Biochemist: The target is a DUF1273 domain-containing protein from Bacillota, possibly just one domain of it. The site spans two helical stretches and nearby loops, and we start from a 67-residue minibinder.

Target: MSSCALTGHRELRRDFSEDLLEKQLEDLIENGTDTFYCGMAVGFDLVCAKILLRCKERYPLKLIACIPHPNQSERFSAYWKKEYEECVAKADERVIVSKEYTDGCMQKRNRYMVDHADFVFAYLFSETGGTAATVRYAKQKGKPIRYYGQPYMPFYN

Starting binder: NEAAERLRGWRRFTREWVAEQVEAAGGDPAKLRALFELADRFERKNPAKGKALRRIIEEEIERRRRQ

Predicted complex (target, then binder):
Amino acid sequence: MSSCALTGHRELRRDFSEDLLEKQLEDLIENGTDTFYCGMAVGFDLVCAKILLRCKERYPLKLIACIPHPNQSERFSAYWKKEYEECVAKADERVIVSKEYTDGCMQKRNRYMVDHADFVFAYLFSETGGTAATVRYAKQKGKPIRYYGQPYMPFYN
Amino acid sequence: NEAAERLRGWRRFTREWVAEQVEAAGGDPAKLRALFELADRFERKNPAKGKALRRIIEEEIERRRRQ
């Protein structure tokens, strides 16, 4: 049984491929991942959430929306707010880690996801920012990490 | 333990999902065959899950037939 915490930048570089992402997520599912923790942020998170919701039509999987604060989407663009609302509504579970915005609520949400998952799947191209911090936390906790763009490799015991 | 509980949760969730797929299929052989093909794909990469999924599919098809 395998659960995955998704983490990635809000910015999607020009070479980012949704087709590749879908193939990598399907590979994870077919190799035993059945539960995905998603932070619901703009960019990588919401693209993953949309793909996984389509995958639910073809695969038995659970999407868990991990929300830092109830007003997470307040400052999203109209496009991303609509995507956020649809994905949250269709998620199998919703976890809200803080009752209101606080400094550090994003980090609390990210750490919750890492703590509850067996491994991390990351879209990482910068050494700074929340994604980099989440990957560092995952390494500190001994959680295996797979990266967008890298070929699938089985985890060794 | 946690591993056993997660497997039971996965089985329960998966049975509900399969039941919906079997109901939507309405006896259509092509749609039912697609479910077994899914189990085959799982089994090649995760034998334990693939076998569990196949058994769940068989059980849900039989349950519907008895109704």

Structural biologist: All structures and outcomes here come from computation, not experimental measurement. The binder's first two helices meet the target's Tyr59 and Pro60, while its basic side chains pair with the target's Asp27, Glu30, Asp34 and Asp118. Each candidate is compared with the baseline, the best design so far.

Biochemist: Take the binder's Trp10→Arg, Phe13→Asp and Leu38→Trp. The old residues pack on the target's Asp34, Pro60 through Lys62, and Tyr59, respectively.

Structural biologist: Predicted affinity falls sharply, and no reliable pose emerges. Charges replacing two aromatic rings probably spoil the packing, and Trp38 may crowd it.

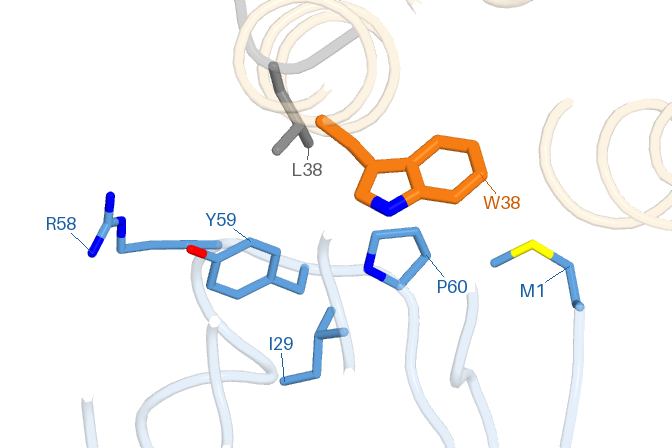
Leu38→Trp near the target's Arg58, Tyr59 and Pro60, with the old side chain gray, the new orange and target residues blue. Each close-up shows one of several predicted models, with close polar atoms joined by dashes; the text follows the consensus of the predictions, so the two can differ.

Biochemist: What about Arg6→Tyr, Lys45→Tyr and Lys49→Ser? Arg6 pairs with the target's Asp118, Lys45 with Asp27 and Glu30, and Lys49 with Asp34.

Structural biologist: This is expected to be a far weaker binder, with no dependable placement. Stripping three positive charges from opposite acidic residues is the likely cause.

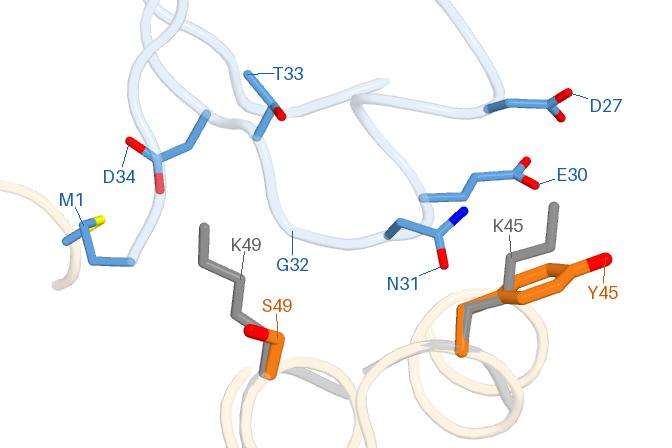
Lys45→Tyr and Lys49→Ser, overlaid on the earlier pose, near the target's Asp27, Glu30 and Asp34.

Biochemist: And Arg6→Val with Phe42→Pro? Arg6 has that Asp118 salt bridge, and Phe42, in helix 2, rests on the target's Tyr59.

Structural biologist: The modelled interface deteriorates badly, leaving the pose uncertain. Valine cannot form a salt bridge, and proline probably distorts the helix while removing a ring.

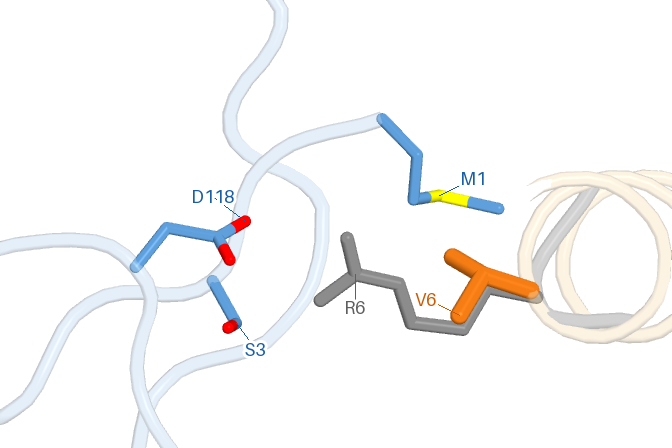
Arg6→Val, overlaid on the earlier pose, near the target's Ser3 and Asp118.

Biochemist: In helix 1, Phe13 covers the target's Pro60, Leu61 and Lys62, and Gln21 grazes Glu57. How do Phe13→Met and Gln21→Arg fare?

Structural biologist: Predicted affinity rises, and both enter the baseline. Met13 keeps the same partners, Arg21 brushes Lys56 and Glu57, and the binder's Asn46 gains packing on Asn31. Flexible methionine may fit more easily, or arginine may benefit from the nearby acid.

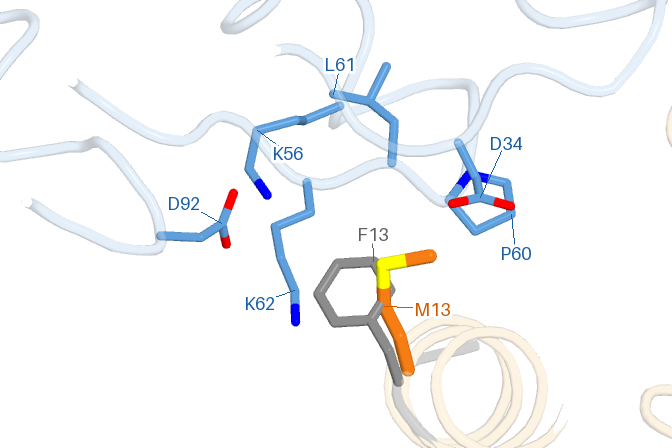
Phe13→Met beside the target's Pro60, Leu61 and Lys62.

Biochemist: Consider Phe42→Trp and Lys49→Arg. Phe42 now touches the target's Ile29 and Tyr59; Lys49, in helix 3, bonds to Gly32's backbone and Asp34.

Structural biologist: The pair is predicted to bind better and is carried forward. Trp42 hydrogen-bonds to Glu30 and packs on Pro60, while Arg49 reaches the backbone of Ile29 and Glu30. These bonds may outweigh the lost Asp34 pairing and Lys45's lost Asp27 salt bridge and packing.

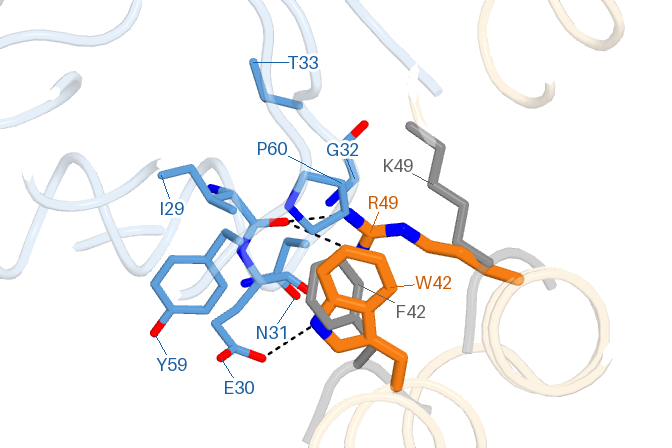
Lys49→Arg and Phe42→Trp near the target's Ile29, Glu30, Gly32 and Pro60.

Biochemist: What of Glu2→Arg and Glu20→Arg, at helix 1 positions with no steady target contact?

Structural biologist: They are computed to be favorable and join the baseline. The contacts don't explain it: Arg2 makes none, and Arg20 sits near the target's like-charged Lys56. Longer-range attraction to the site's acids is one possibility.

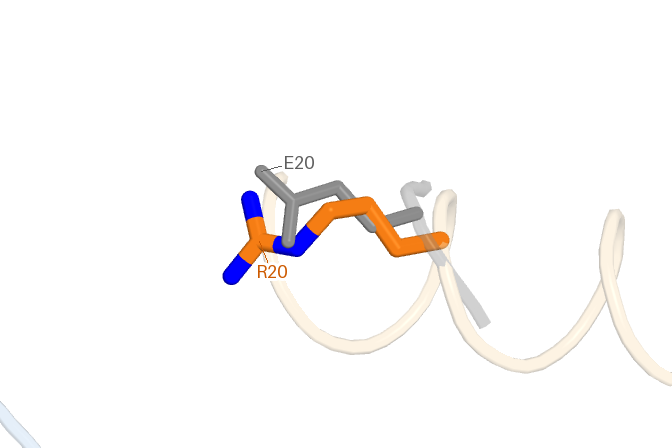
Glu20→Arg, with no target residue close enough to be drawn.

Biochemist: Suppose we take Gly9→Ala and Trp42→Phe. Gly9 has no lasting contact; Trp42 engages the target's Glu30 and Pro60.

Structural biologist: Predicted affinity is about level, so the baseline stays. Ala9 adds no contact, and Phe42 packs on Tyr59 and Pro60, perhaps offsetting the lost hydrogen bond.

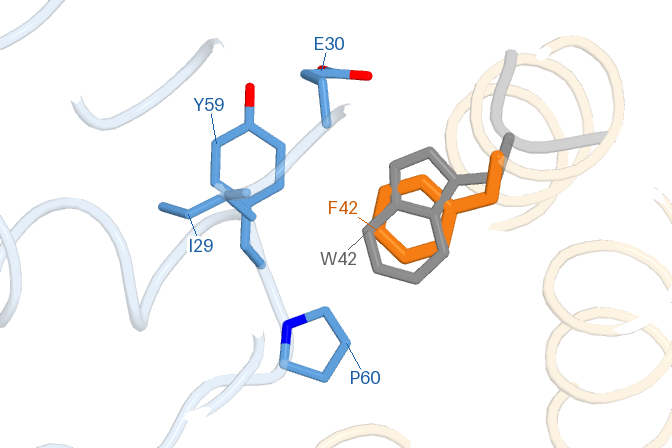
Trp42→Phe near the target's Glu30, Tyr59 and Pro60.

Biochemist: And Trp42→Tyr, at that same Glu30 and Pro60 contact, with Gly50→Ala, where glycine makes no steady contact?

Structural biologist: That candidate is predicted to bind worse. Tyr42 packs on Glu30 and Tyr59 without the hydrogen bond, Arg49 loses its backbone bonds, and the binder's Arg41 nears the target's Arg58. Either change could be shifting the helices.

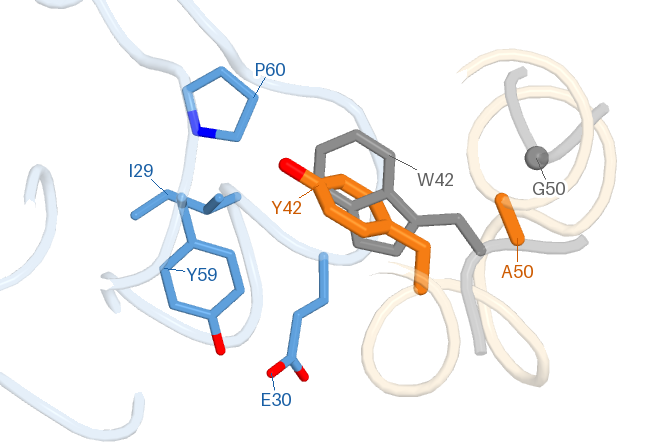
Trp42→Tyr and Gly50→Ala near the target's Ile29, Glu30, Tyr59 and Pro60.

Biochemist: Leu7 only skims the target's Met1, and Met13 lies on Pro60 and Leu61. What do Leu7→Arg and Met13→Ala do?

Structural biologist: Predicted affinity drops steeply, and the binder finds no convincing pose. Alanine is probably too short to cover that patch, and Arg7 may disturb the binder's own packing.

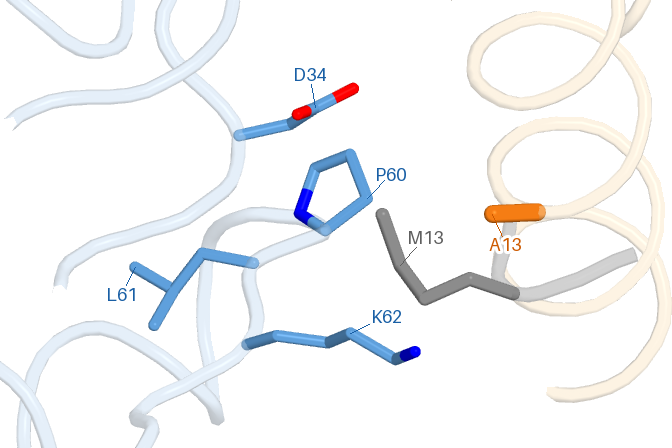
Met13→Ala near the target's Pro60, Leu61 and Lys62.

Biochemist: How about Met13→Lys with Trp17→Lys? Beside Met13's patch, Trp17 packs on the target's Arg58 through Pro60 and hydrogen-bonds to the backbone of Lys56 and Tyr59.

Structural biologist: They are computed to be strongly unfavorable, with no trustworthy complex. The lysines likely sacrifice nonpolar packing while bringing positive charge toward the target's Lys56 and Lys62.

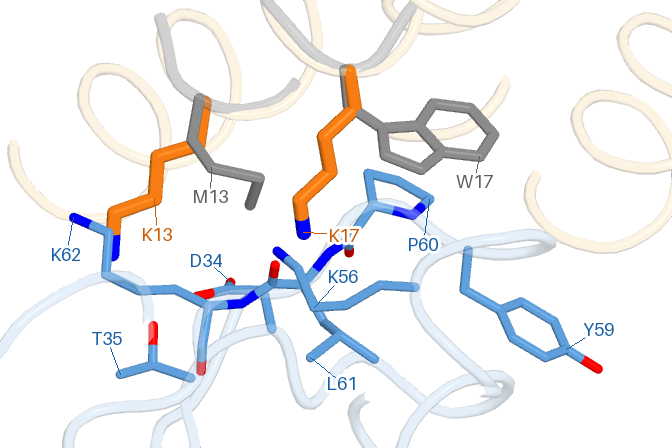
Trp17→Lys and Met13→Lys, overlaid on the earlier pose, near the target's Lys56, Pro60 and Lys62.

Biochemist: Then Met13→Tyr, Leu38→Phe and Trp42→Tyr? The old residues meet the target's Pro60 and Leu61, Tyr59, and Glu30 and Pro60, respectively.

Structural biologist: We expect a much weaker binder, and its placement is unresolved. Added bulk at 13 and 38 may crowd the loop, and Tyr42 already appeared in a poorer candidate.

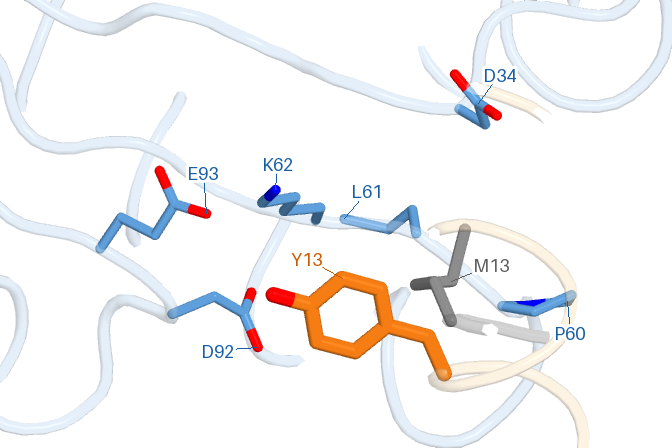
Met13→Tyr near the target's Pro60, Leu61, Lys62 and Asp92.

Biochemist: Consider Met13→Phe, over the target's Pro60 and Leu61, with Arg49→Gln. Arg49 holds the backbone of Ile29 and Glu30 and rests on Gly32.

Structural biologist: The modelled interface deteriorates greatly. Phe13 adds contacts with Lys62 and Asp92, but Gln49 touches only Met1, Trp42 loses its Glu30 bond, and Arg6 swaps Asp118 for Asp34. Since Phe13 sits acceptably in the starting design, I suspect the loss of Arg49 more.

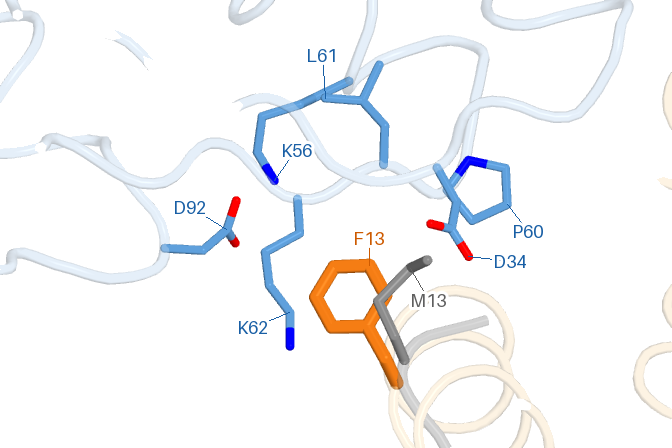
Met13→Phe near the target's Pro60, Leu61, Lys62 and Asp92.

Biochemist: What happens with Trp17→Phe and Leu38→Thr? Trp17 has its backbone bonds and packing, and Leu38 touches the target's Tyr59.

Structural biologist: Predicted affinity hardly moves, and the baseline stands. Phe17 loses the bonds but still covers Arg58 through Pro60, Thr38 loses contact, and Arg21 gains a bond to Glu57's backbone. The ring at 17 may matter more than its hydrogen bonds.

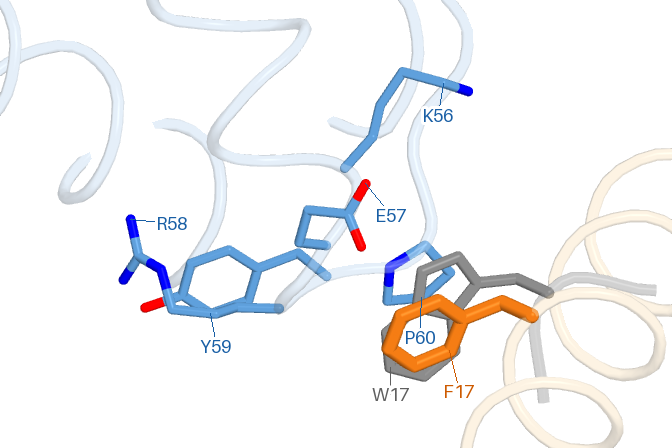
Trp17→Phe beside the target's Arg58, Tyr59 and Pro60.

Biochemist: Now the binder's Arg11→Leu, Trp42→Phe and Ile61→Leu. Only Trp42 has steady target contacts, with Glu30 and Pro60.

Structural biologist: The modelled interface improves, and all three enter the baseline. Phe42 packs on Tyr59 and Pro60, Arg41 gains packing on Glu30, and Lys45 hydrogen-bonds to Asn31. Phe42 with Ala9 was neutral, so the new leucines may help indirectly, though neither contacts the target.

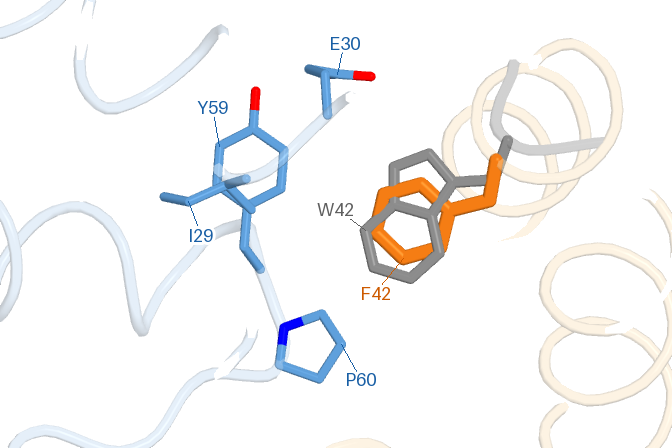
Trp42→Phe near the target's Ile29, Glu30, Tyr59 and Pro60.

Biochemist: And Arg21→Met with Arg41→Gln? Arg21 grazes the target's Glu57; Arg41, in helix 2, packs on Glu30 and forms a salt bridge with it.

Structural biologist: This candidate is predicted to bind far worse. Met21 remains peripheral, and Gln41 still packs on Glu30 and hydrogen-bonds to it. A neutral bond apparently cannot replace the charge pair, although losing Arg21's charge may contribute.

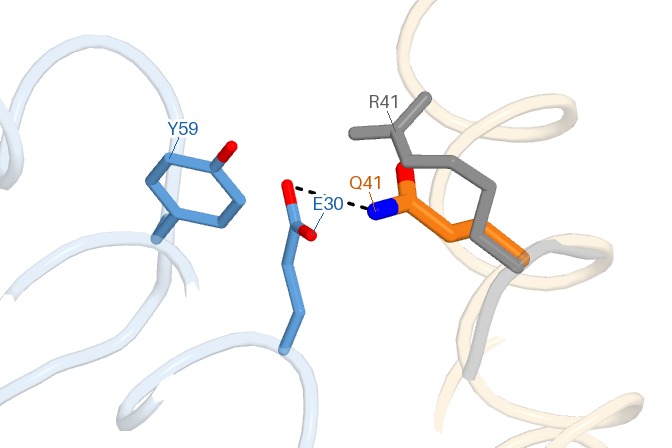
Arg41→Gln beside the target's Glu30 and Tyr59.

Biochemist: Trp10 rests on the target's Met1 and Asp34, and Arg49 now just on Gly32. What about Trp10→Met and Arg49→Gly?

Structural biologist: Predicted affinity falls a long way, with no settled pose. Both changes shrink the contact surface, and glycine probably loosens helix 3 too.

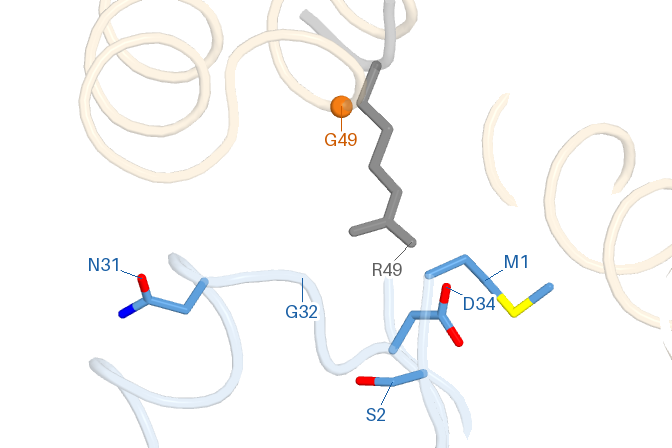
Arg49→Gly near the target's Asn31, Gly32 and Asp34.

Biochemist: How do Thr14→Ile, Leu38→Gln and Phe42→Leu fare? Thr14 touches the target's Pro60, Leu38 touches Tyr59, and Phe42 both.

Structural biologist: They are computed to be highly unfavorable, and no credible pose results. Altering three contacts around one patch probably spoils the fit. Threonine was tolerated at 38, so losing that leucine alone seems an unlikely explanation.

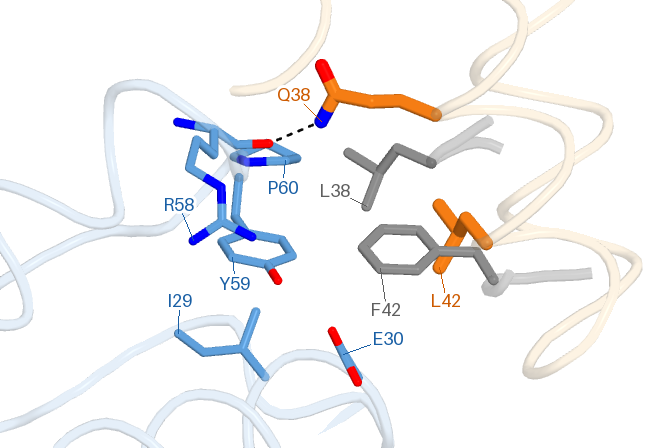
Leu38→Gln and Phe42→Leu near the target's Arg58, Tyr59 and Pro60.

Biochemist: Which design comes out best?

Structural biologist: The baseline carrying Glu2→Arg, Arg11→Leu, Phe13→Met, Glu20→Arg, Gln21→Arg, Lys49→Arg and Ile61→Leu, with position 42 back at phenylalanine. It is expected to be a far stronger binder than the start, and its modelled interface is confident.

Final binder: NRAAERLRGWLRMTREWVARRVEAAGGDPAKLRALFELADRFERKNPARGKALRRIIEEELERRRRQ

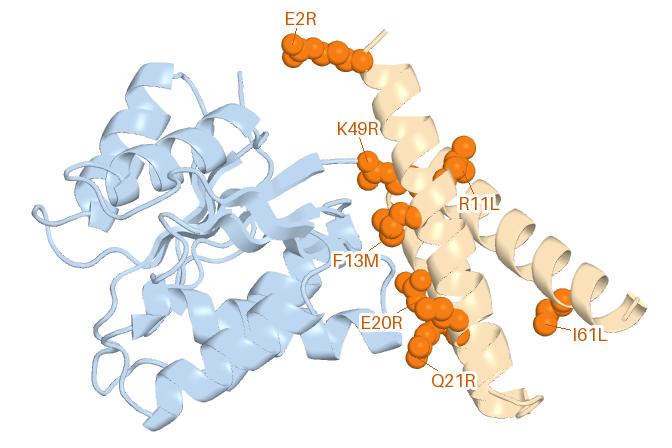
The final complex, with the target pale blue, the binder pale orange and side chains differing from the start as orange spheres.

Biochemist: So what does this target want?

Structural biologist: The predictions favor nonpolar cover for the target's Tyr59, Pro60 and Leu61: methionine at binder position 13, and tryptophan or phenylalanine at 17 and 42. Trp10 and Thr14 flank that patch, while Leu38 seems more dispensable. Around it, they favor arginine at binder positions 6, 41 and 49, facing the target's Asp118, Glu30 and Gly32, and Lys45 beside Asn31.

Because the changes came in groups, individual contributions remain inferences. Still, the predictions argue against charged or tiny residues on the nonpolar patch, extra bulk at 38, tyrosine, leucine or proline at 42, and removing the positive charges that face the target's acidic edge.